Variants of a minibinder against very short patch repair endonuclease

Target, very short patch repair endonuclease from Pseudomonadota: MADIVDRKTRSRMMSGIKSKNTRPELVLRQALHAQGCRYRLHSRKLHGKPDLILPKYHAVIFVHGCFWHHHKDCRYATIPATRTEFWLKKFEANTVRDTTVNSTLLEAGWRVAIIWECTLRKSENITITVSLLTEWLRSSSATLEIGISESKVNAKNNLFK

Starting binder: MDYKKILREYVASGMTFSQGRDKLLELLEEKSKEKAKSDDEQIEFLASVVMELNDVAEEMDAQ

The two are predicted to dock like this:
């Protein structure tokens, strides 16, 4: 097991680091493109650096990794058993930053959608997510949040109370 | 690097998903210290690996 992560492997680990263009992000982009939605990627000038910007709709989309953003009641948002206090502090800081970013964008007149990683993994959930997102884009609603636990509240009883 | 393959091997050896993921995170944290330009870059890397490893959790559900 330790042999798999040898010296050559260590030298290559950091070459694959990506905070942008993640697999869930790519899945959502491909689905939006198939629906004919035009978007811009990764604006450095907009507060919070949203993953997708759709100026026609005055909307931005964040594709949140469930672990990094500590998605409430989500199987992917577990806390590592090692260095638990360190991770908890980091998750708290991320949550505060997320709240501030969302508020700032809303105050600046942007509509804000948060799409959780968990709803972008199975094709049936991707289909539902894209349908809800495109419906929201054509609406006047200021906010949207889509994830497995949120979808269960919207569709039926929340199983993760 | 194929982090999912490593985690699958840990699980095959008897670890749970969480045990294997945490073991891999600890190993990657140690090995990434020399390459990361900042603590934030290192943590973003580790979090991106966790997102990738979530594929293995879904594989285990299908079993």
């Amino acid at each position: 097991m330790a042999d798999i992560v040898d010296r050559k492997t260590r030298s290559r680990m950091m070459s694959g680091i990506k905070s942008k263009n993640t697999r869930p992000e790519l899945v959502l982009r491909q689905a939006l493109h198939a629906q004919g939605c035009r978007y811009r990627l990764h604006s450095r000038k907009l507060h919070g650096k949203p993953d997708l910007i759709l100026p026609k709709y005055h909307a931005v989309i964040f594709v949140h990794g469930c672990f990094w953003h500590h998605h409430k009641d989500c199987r992917y948002a577990t806390i590592p058993a090692t260095r638990t206090e360190f991770w908890l502090k980091k998750f708290e800081a991320n949550t505060v930053r997320d709240t501030t970013v969302n508020s700032t964008l809303l105050e600046a007149g942007w509509r804000v959608a948060i799409i959780w990683e968990c709803t972008l993994r199975k094709s049936e959930n991707i289909t539902i997510t894209v349908s809800l997102l495109t419906e929201w884009l054509r609406s006047s609603s200021a906010t949207l949040e889509i994830g497995i636990s949120e979808s269960k509240v919207n569709a039926k009883n929340n199983l993760f109370k | 690097m194929d982090y999912k393959k490593i985690l699958r091997e840990y699980v095959a050896s008897g670890m749970t998903f969480s045990q294997g993921r945490d073991k891999l995170l600890e190993l990657l944290e140690e090995k990434s210290k020399e390459k990361a330009k900042s603590d934030d870059e290192q943590i973003e890397f580790l979090a991106s690996v966790v997102m990738e490893l979530n594929d293995v959790a879904e594989e285990m559900d299908a079993q």

All structures and binding effects described here are computed predictions, not measurements.

(1) R21A and K31L replace binder Arg21, which hydrogen-bonds to target Thr78, and Lys31, which rests against target Val5. With these swaps, the binder is predicted to bind far less strongly. No reliable pose emerges, so lost bonding to Thr78 is only a possible cause. The starting binder remains the working design.

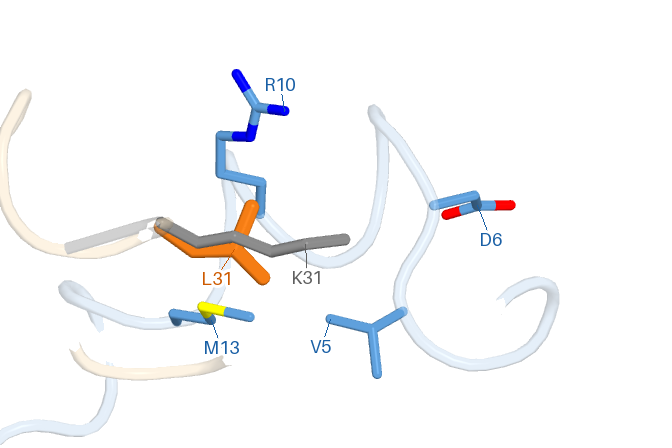
K31L, overlaid on the earlier pose near target Val5, Asp6, Arg10 and Met13, with the old side chain gray, the new one orange and target residues blue. Dashes in these pictures mark polar contacts in a single prediction; the text follows the consensus of the predictions, so the two can differ.

(2) R21V and D22Y replace the same arginine and binder Asp22, which hydrogen-bonds to the backbone of target Ala81. The modelled interaction loses strength against the working design, and the pair is dropped. The binder's placement is uncertain, though valine's inability to form arginine's side-chain bond may contribute.

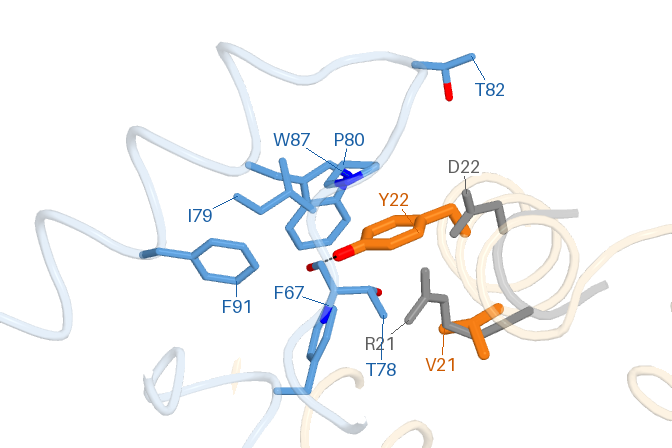
D22Y and R21V with target Phe67, Thr78, Pro80 and Trp87.

(3) E29K and D40P replace binder Glu29 and Asp40, which form salt bridges with target Arg83 and Lys90, respectively. Owing to these swaps, the predicted complex weakens greatly, and neither is kept. There is no dependable pose to inspect, but lysine could repel Arg83, and proline could disturb the binder's third helix.

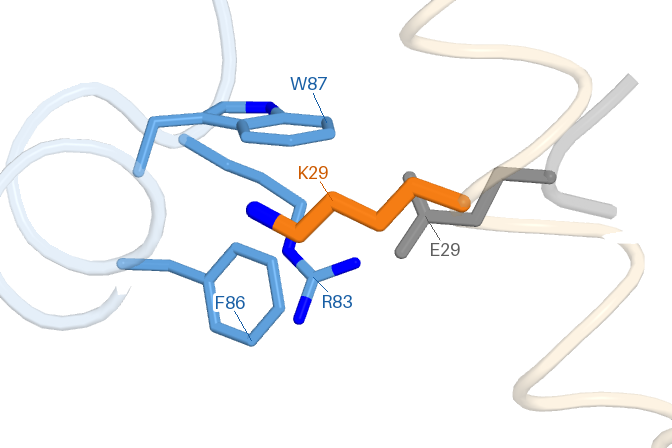
E29K, overlaid on the earlier pose near target Arg83, Phe86 and Trp87.

(4) Y10F and D55L alter binder Tyr10, which grazes target Met1, and Asp55, which pairs with target Arg23 and Arg121. So edited, the binder is expected to bind less strongly, and the working design stands. The new contacts are unresolved, but leucine plausibly leaves those arginines short of a countercharge.

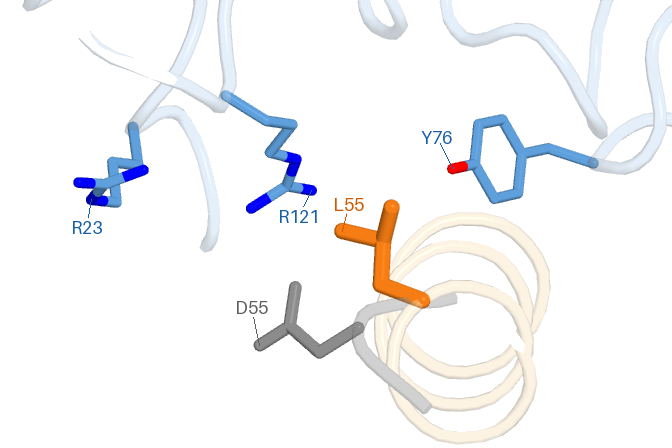
D55L with target Arg23, Tyr76 and Arg121.

(5) D22W and E29V remove the binder acids that engage the target's Ala81 backbone and Arg83. The computed interaction roughly keeps the strength of the working design, which is retained. Binder Trp22 lies against target Phe67, Ile79, Pro80 and Trp87 and hydrogen-bonds to Thr78, while binder Val29 meets Trp87. This added packing may offset the lost polar contacts, which include the bridge from binder Asp40 to target Lys90.

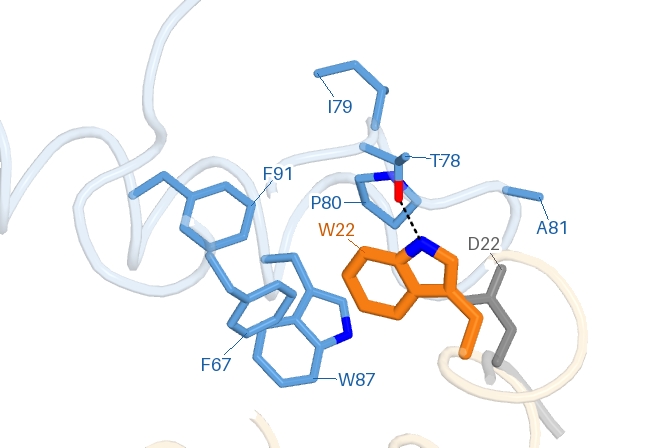
D22W with target Phe67, Thr78, Ile79, Pro80 and Trp87.

(6) R21K and N54I change binder Arg21, the partner of target Thr78, and Asn54, which touches target Tyr76 and hydrogen-bonds to Glu117. With this pair, the modelled complex weakens sharply, and the variant is set aside. No trustworthy pose is obtained. Isoleucine cannot reproduce asparagine's bond, and lysine may be an imperfect substitute for arginine.

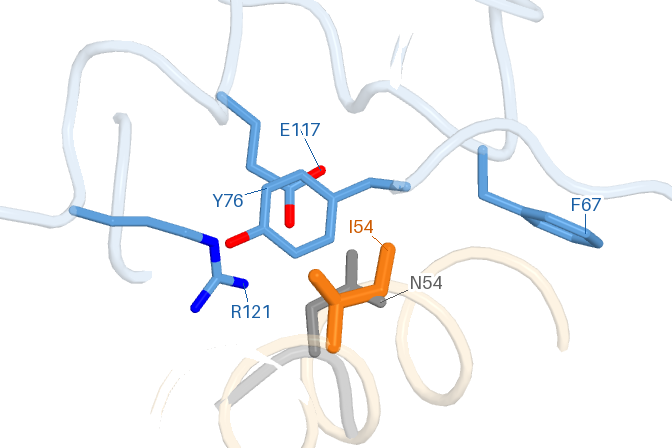
N54I, overlaid on the earlier pose near target Phe67, Tyr76, Glu117 and Arg121.

(7) A57L and E58Q alter binder Ala57, which only brushes target Arg75 and Tyr76, and Glu58, which hydrogen-bonds to target Tyr76 and leans on Arg121. The edited binder is predicted to bind far more strongly and becomes the working design. In a shifted pose, Leu57 packs against Arg75 and Tyr76, while Gln58 hydrogen-bonds to Arg121's backbone and side chain. Leucine probably fills space that alanine leaves open, although either swap could account for the gain.

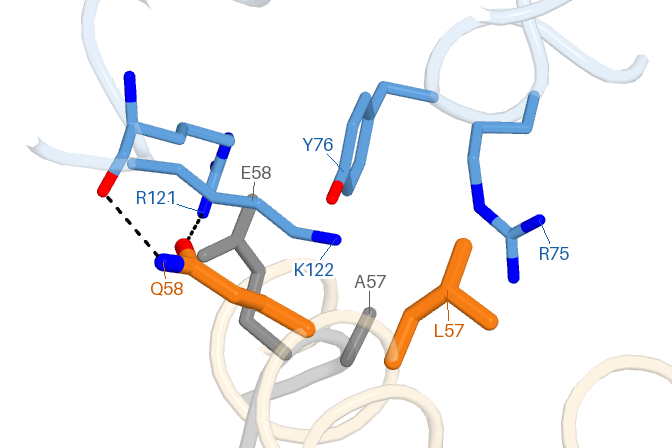
E58Q and A57L with target Arg75, Tyr76, Arg121 and Lys122.

(8) E29H and Q58D replace binder Glu29, paired with target Arg83, and the new Gln58, bonded to target Arg121. The predicted interaction gains strength over the working design, and both swaps are carried forward. The pose shifts again: His29 contacts target Arg83 and Phe86, and Asp58 hydrogen-bonds to target Tyr76 and forms a salt bridge with Arg121. Binder Glu26 takes over the bridge to Arg83, and binder Asp40 bridges to target Lys90, so better charge pairing overall may be responsible.

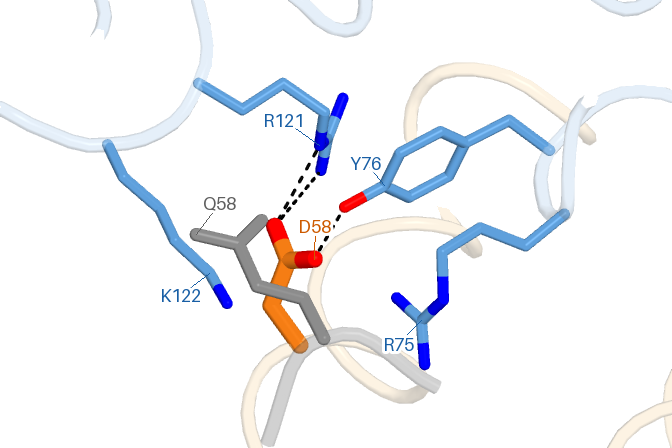
Q58D with target Arg75, Tyr76, Arg121 and Lys122.

(9) S18Y and I43F enlarge binder Ser18, which scarcely reaches target Thr78, and Ile43, which sits among target Trp68, Phe86, Trp87 and Lys90. Owing to these swaps, the computed complex strengthens, and the variant becomes the working design. Tyr18 covers Thr78 and hydrogen-bonds to the backbone of target Arg75, while Phe43 trades contact with Phe86 for target Phe91. Tyrosine's longer reach and phenylalanine's fit among aromatic rings may both help.

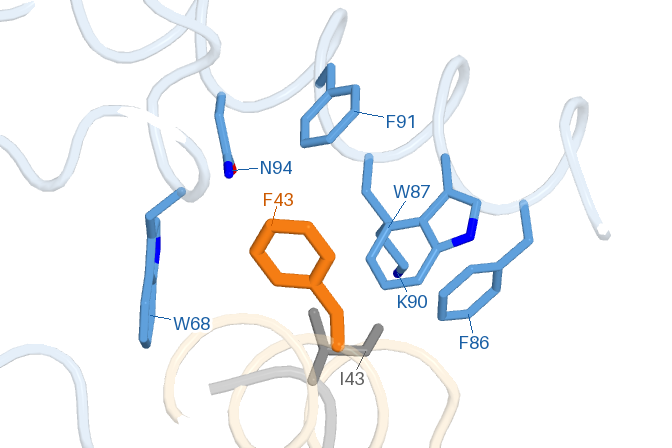
I43F with target Trp68, Phe86, Trp87, Lys90 and Phe91.

(10) A47Y and N54W replace binder Ala47, set against target Phe67 and Trp68, and Asn54, bonded to target Glu117. With these swaps, the binder is expected to bind much less strongly, and neither is adopted. Tyr47 keeps alanine's partners, while Trp54 meets target Phe67 and Tyr76 without the Glu117 bond. The pose shifts and binder Met51 leaves target Thr22 and Pro24, suggesting that the added bulk unseats the third helix.

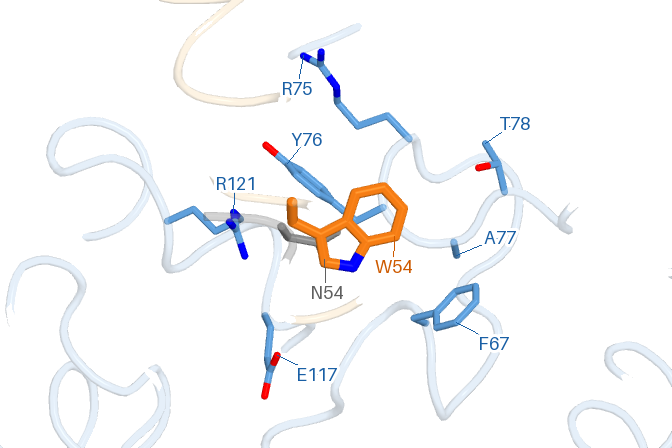
N54W with target Phe67, Tyr76 and Glu117.

(11) E30D and F43Y change binder Glu30, now salt-bridged to target Arg83, and Phe43, nestled among target Trp68, Trp87, Lys90 and Phe91. The modelled interaction keeps about the strength of the working design, which stays unchanged. Asp30 preserves the bridge, and Tyr43 retains the packing while adding hydrogen bonds to target Asn94 and the Trp68 backbone. These bonds may only repay the cost of removing the hydroxyl from water.

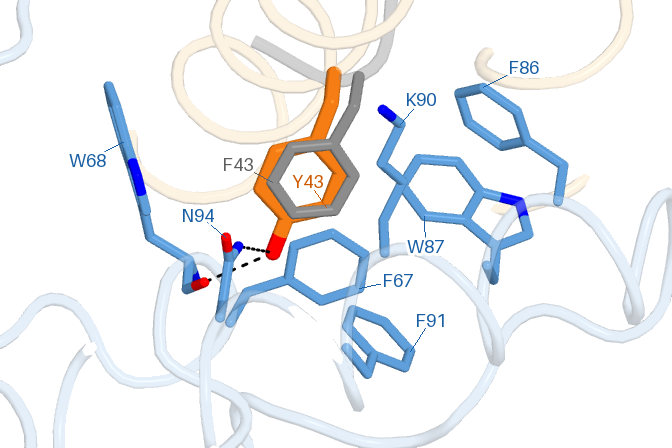
F43Y with target Trp68, Trp87, Lys90, Phe91 and Asn94.

(12) V50F and N54Y replace binder Val50, which touches target Phe67, and Asn54, which engages target Tyr76 and Glu117. Under these swaps, the predicted complex weakens greatly, and the variant is dropped. Phe50 extends to target Pro80 and Trp87, and Tyr54 bonds to the Tyr76 backbone instead of Glu117. As in variants 6 and 10, losing the compact polar asparagine is a likely cause, though it is never swapped alone.

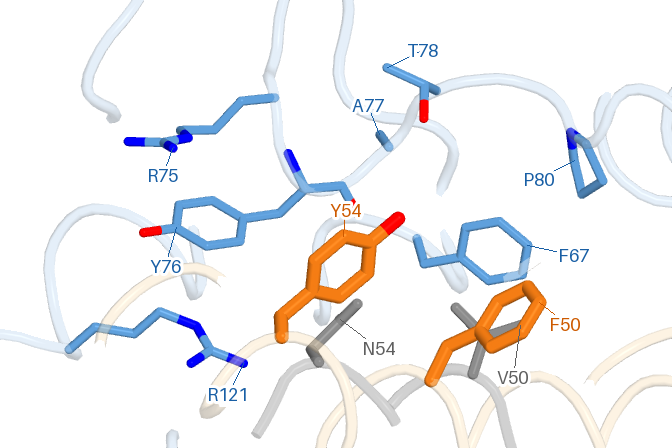
N54Y and V50F with target Phe67, Tyr76 and Pro80.

(13) D55F and D61G remove binder Asp55, bridged to target Arg23 and Arg121, and Asp61, bridged to target Arg75. The resulting binder is predicted to bind less strongly, so both aspartates stay. Phe55 rests on target Asn21 and Arg121, while Gly61 makes no lasting contact. Consistent with variant 4, a nonpolar side chain seems a poor replacement for charge beside these arginines.

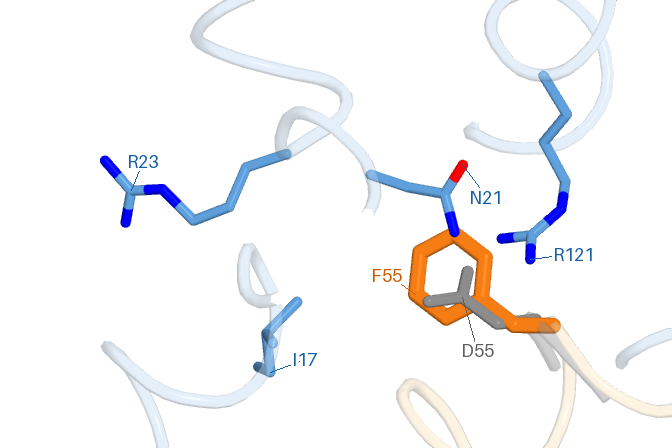
D55F with target Ile17, Asn21, Arg23 and Arg121.

(14) R21T and M51N shorten binder Arg21, bonded to the side chain and backbone of target Thr78, and Met51, which lies against target Thr22, Pro24 and Glu117. The computed interaction loses strength against the working design, and the swaps are discarded. Thr21 has no stable partner, and Asn51 only skims target Glu117 and Arg121. The shifted pose also separates binder Asn54 from Glu117 and binder Asp55 from target Arg23. Both replacements appear too short to maintain the original contacts.

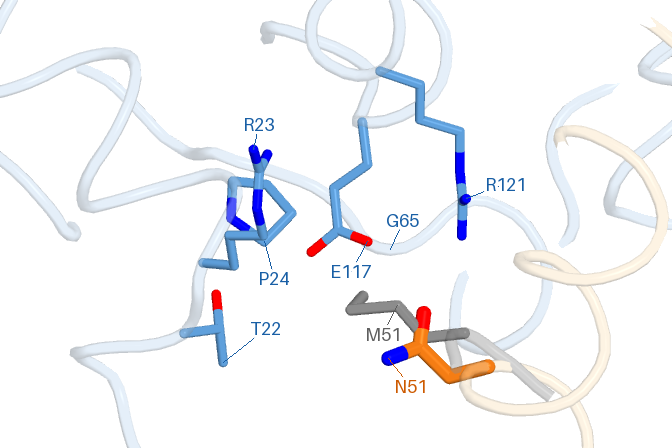
M51N with target Thr22, Pro24, Glu117 and Arg121.

(15) D40Y and E44Y replace binder Asp40, paired with target Lys90, and Glu44, which lies along target Trp68. Owing to these swaps, the modelled complex becomes far weaker, and the working design stands. The binder takes a different pose, with Tyr44 on target Phe67 and Pro80 and Tyr40 lacking any consistent contact. The original arrangement may be unable to accommodate one or both rings.

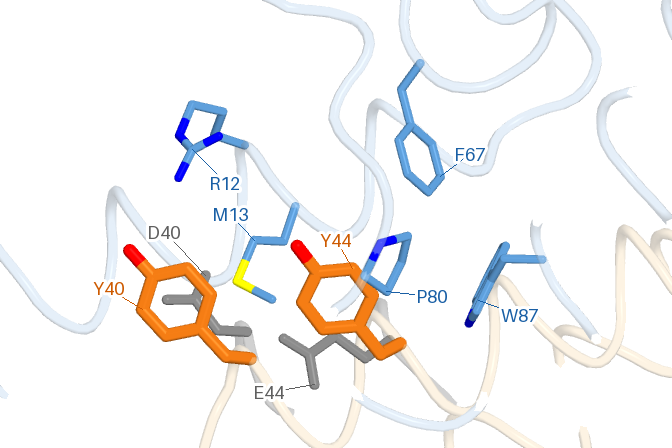
E44Y and D40Y, with the old binder overlaid on the new pose, near target Met13, Phe67, Pro80 and Trp87.

(16) R21K and L25F alter binder Arg21, bonded to target Thr78, and Leu25, which rests on target Pro80. Edited this way, the binder is expected to bind less strongly and is not carried forward. Lys21 keeps a bond to Thr78's side chain but not its backbone. Phe25 adds contacts with target Phe67 and Trp87, while binder Asp22 loses Pro80. The extra packing apparently fails to compensate for these losses.

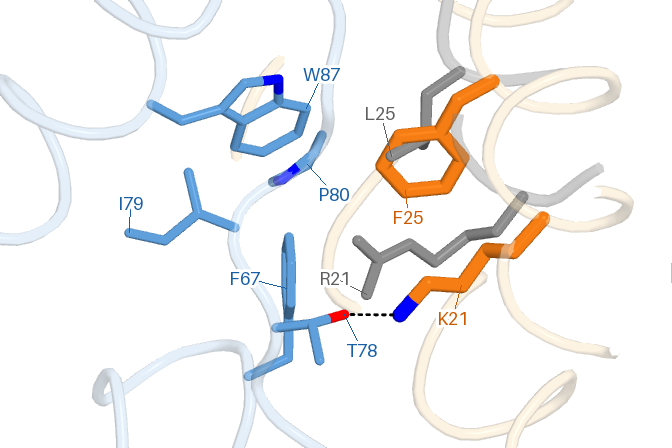
L25F and R21K with target Phe67, Thr78, Pro80 and Trp87.

(17) E26V and E44Y replace binder Glu26, now in marginal contact with target Thr82, and Glu44, beside target Trp68. The predicted interaction is far weaker than that of the working design, and neither swap is kept. Val26 finds no steady partner, and Tyr44 again sits on target Phe67 and Pro80 in a different pose. The resemblance to variant 15 points to E44Y as the likely cause, without isolating it.

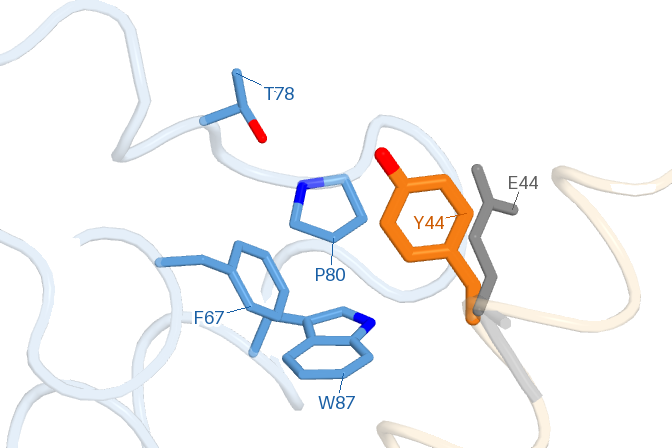
E44Y, with the old binder overlaid on the new pose, near target Phe67, Thr78, Pro80 and Trp87.

The best design overall is variant 9, which carries S18Y, E29H, I43F, A57L and E58D and is predicted to bind far more strongly than the start, with a confidently modelled interface.

Final binder: MDYKKILREYVASGMTFYQGRDKLLELLHEKSKEKAKSDDEQFEFLASVVMELNDVLDEMDAQ

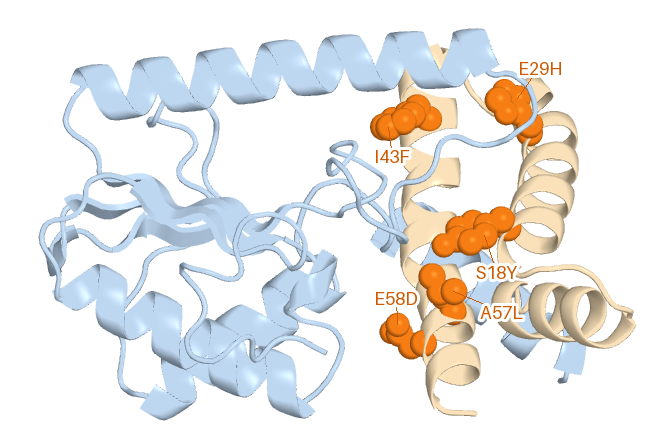
The final complex, with the target pale blue, the binder pale orange and the side chains that differ from the start as orange spheres.

On the binder's third helix, the predictions favor an aromatic ring, phenylalanine or tyrosine, at position 43 among target Trp68, Trp87 and Phe91. They also favor compact residues at 47 and 50 against target Phe67, methionine at 51 against target Thr22 and Pro24, and leucine at 57 against target Arg75 and Tyr76. Polar contacts complete this face: binder Asn54 bonds to target Glu117, and aspartates at 55, 58 and 61 meet the patch formed by target Arg23, Arg121 and Arg75.

On the second helix, they favor tyrosine at 18 and arginine at 21 around target Thr78, with binder Asp22 and Leu25 on target Pro80, and histidine at 29 beside target Arg83 and Phe86. They disfavor replacing binder Arg21 or Asn54, placing tyrosine at 44, adding bulky rings around 47, 50 and 54, and making 55 nonpolar. Because all swaps come in pairs, each single-position preference is an inference, best supported where several variants agree.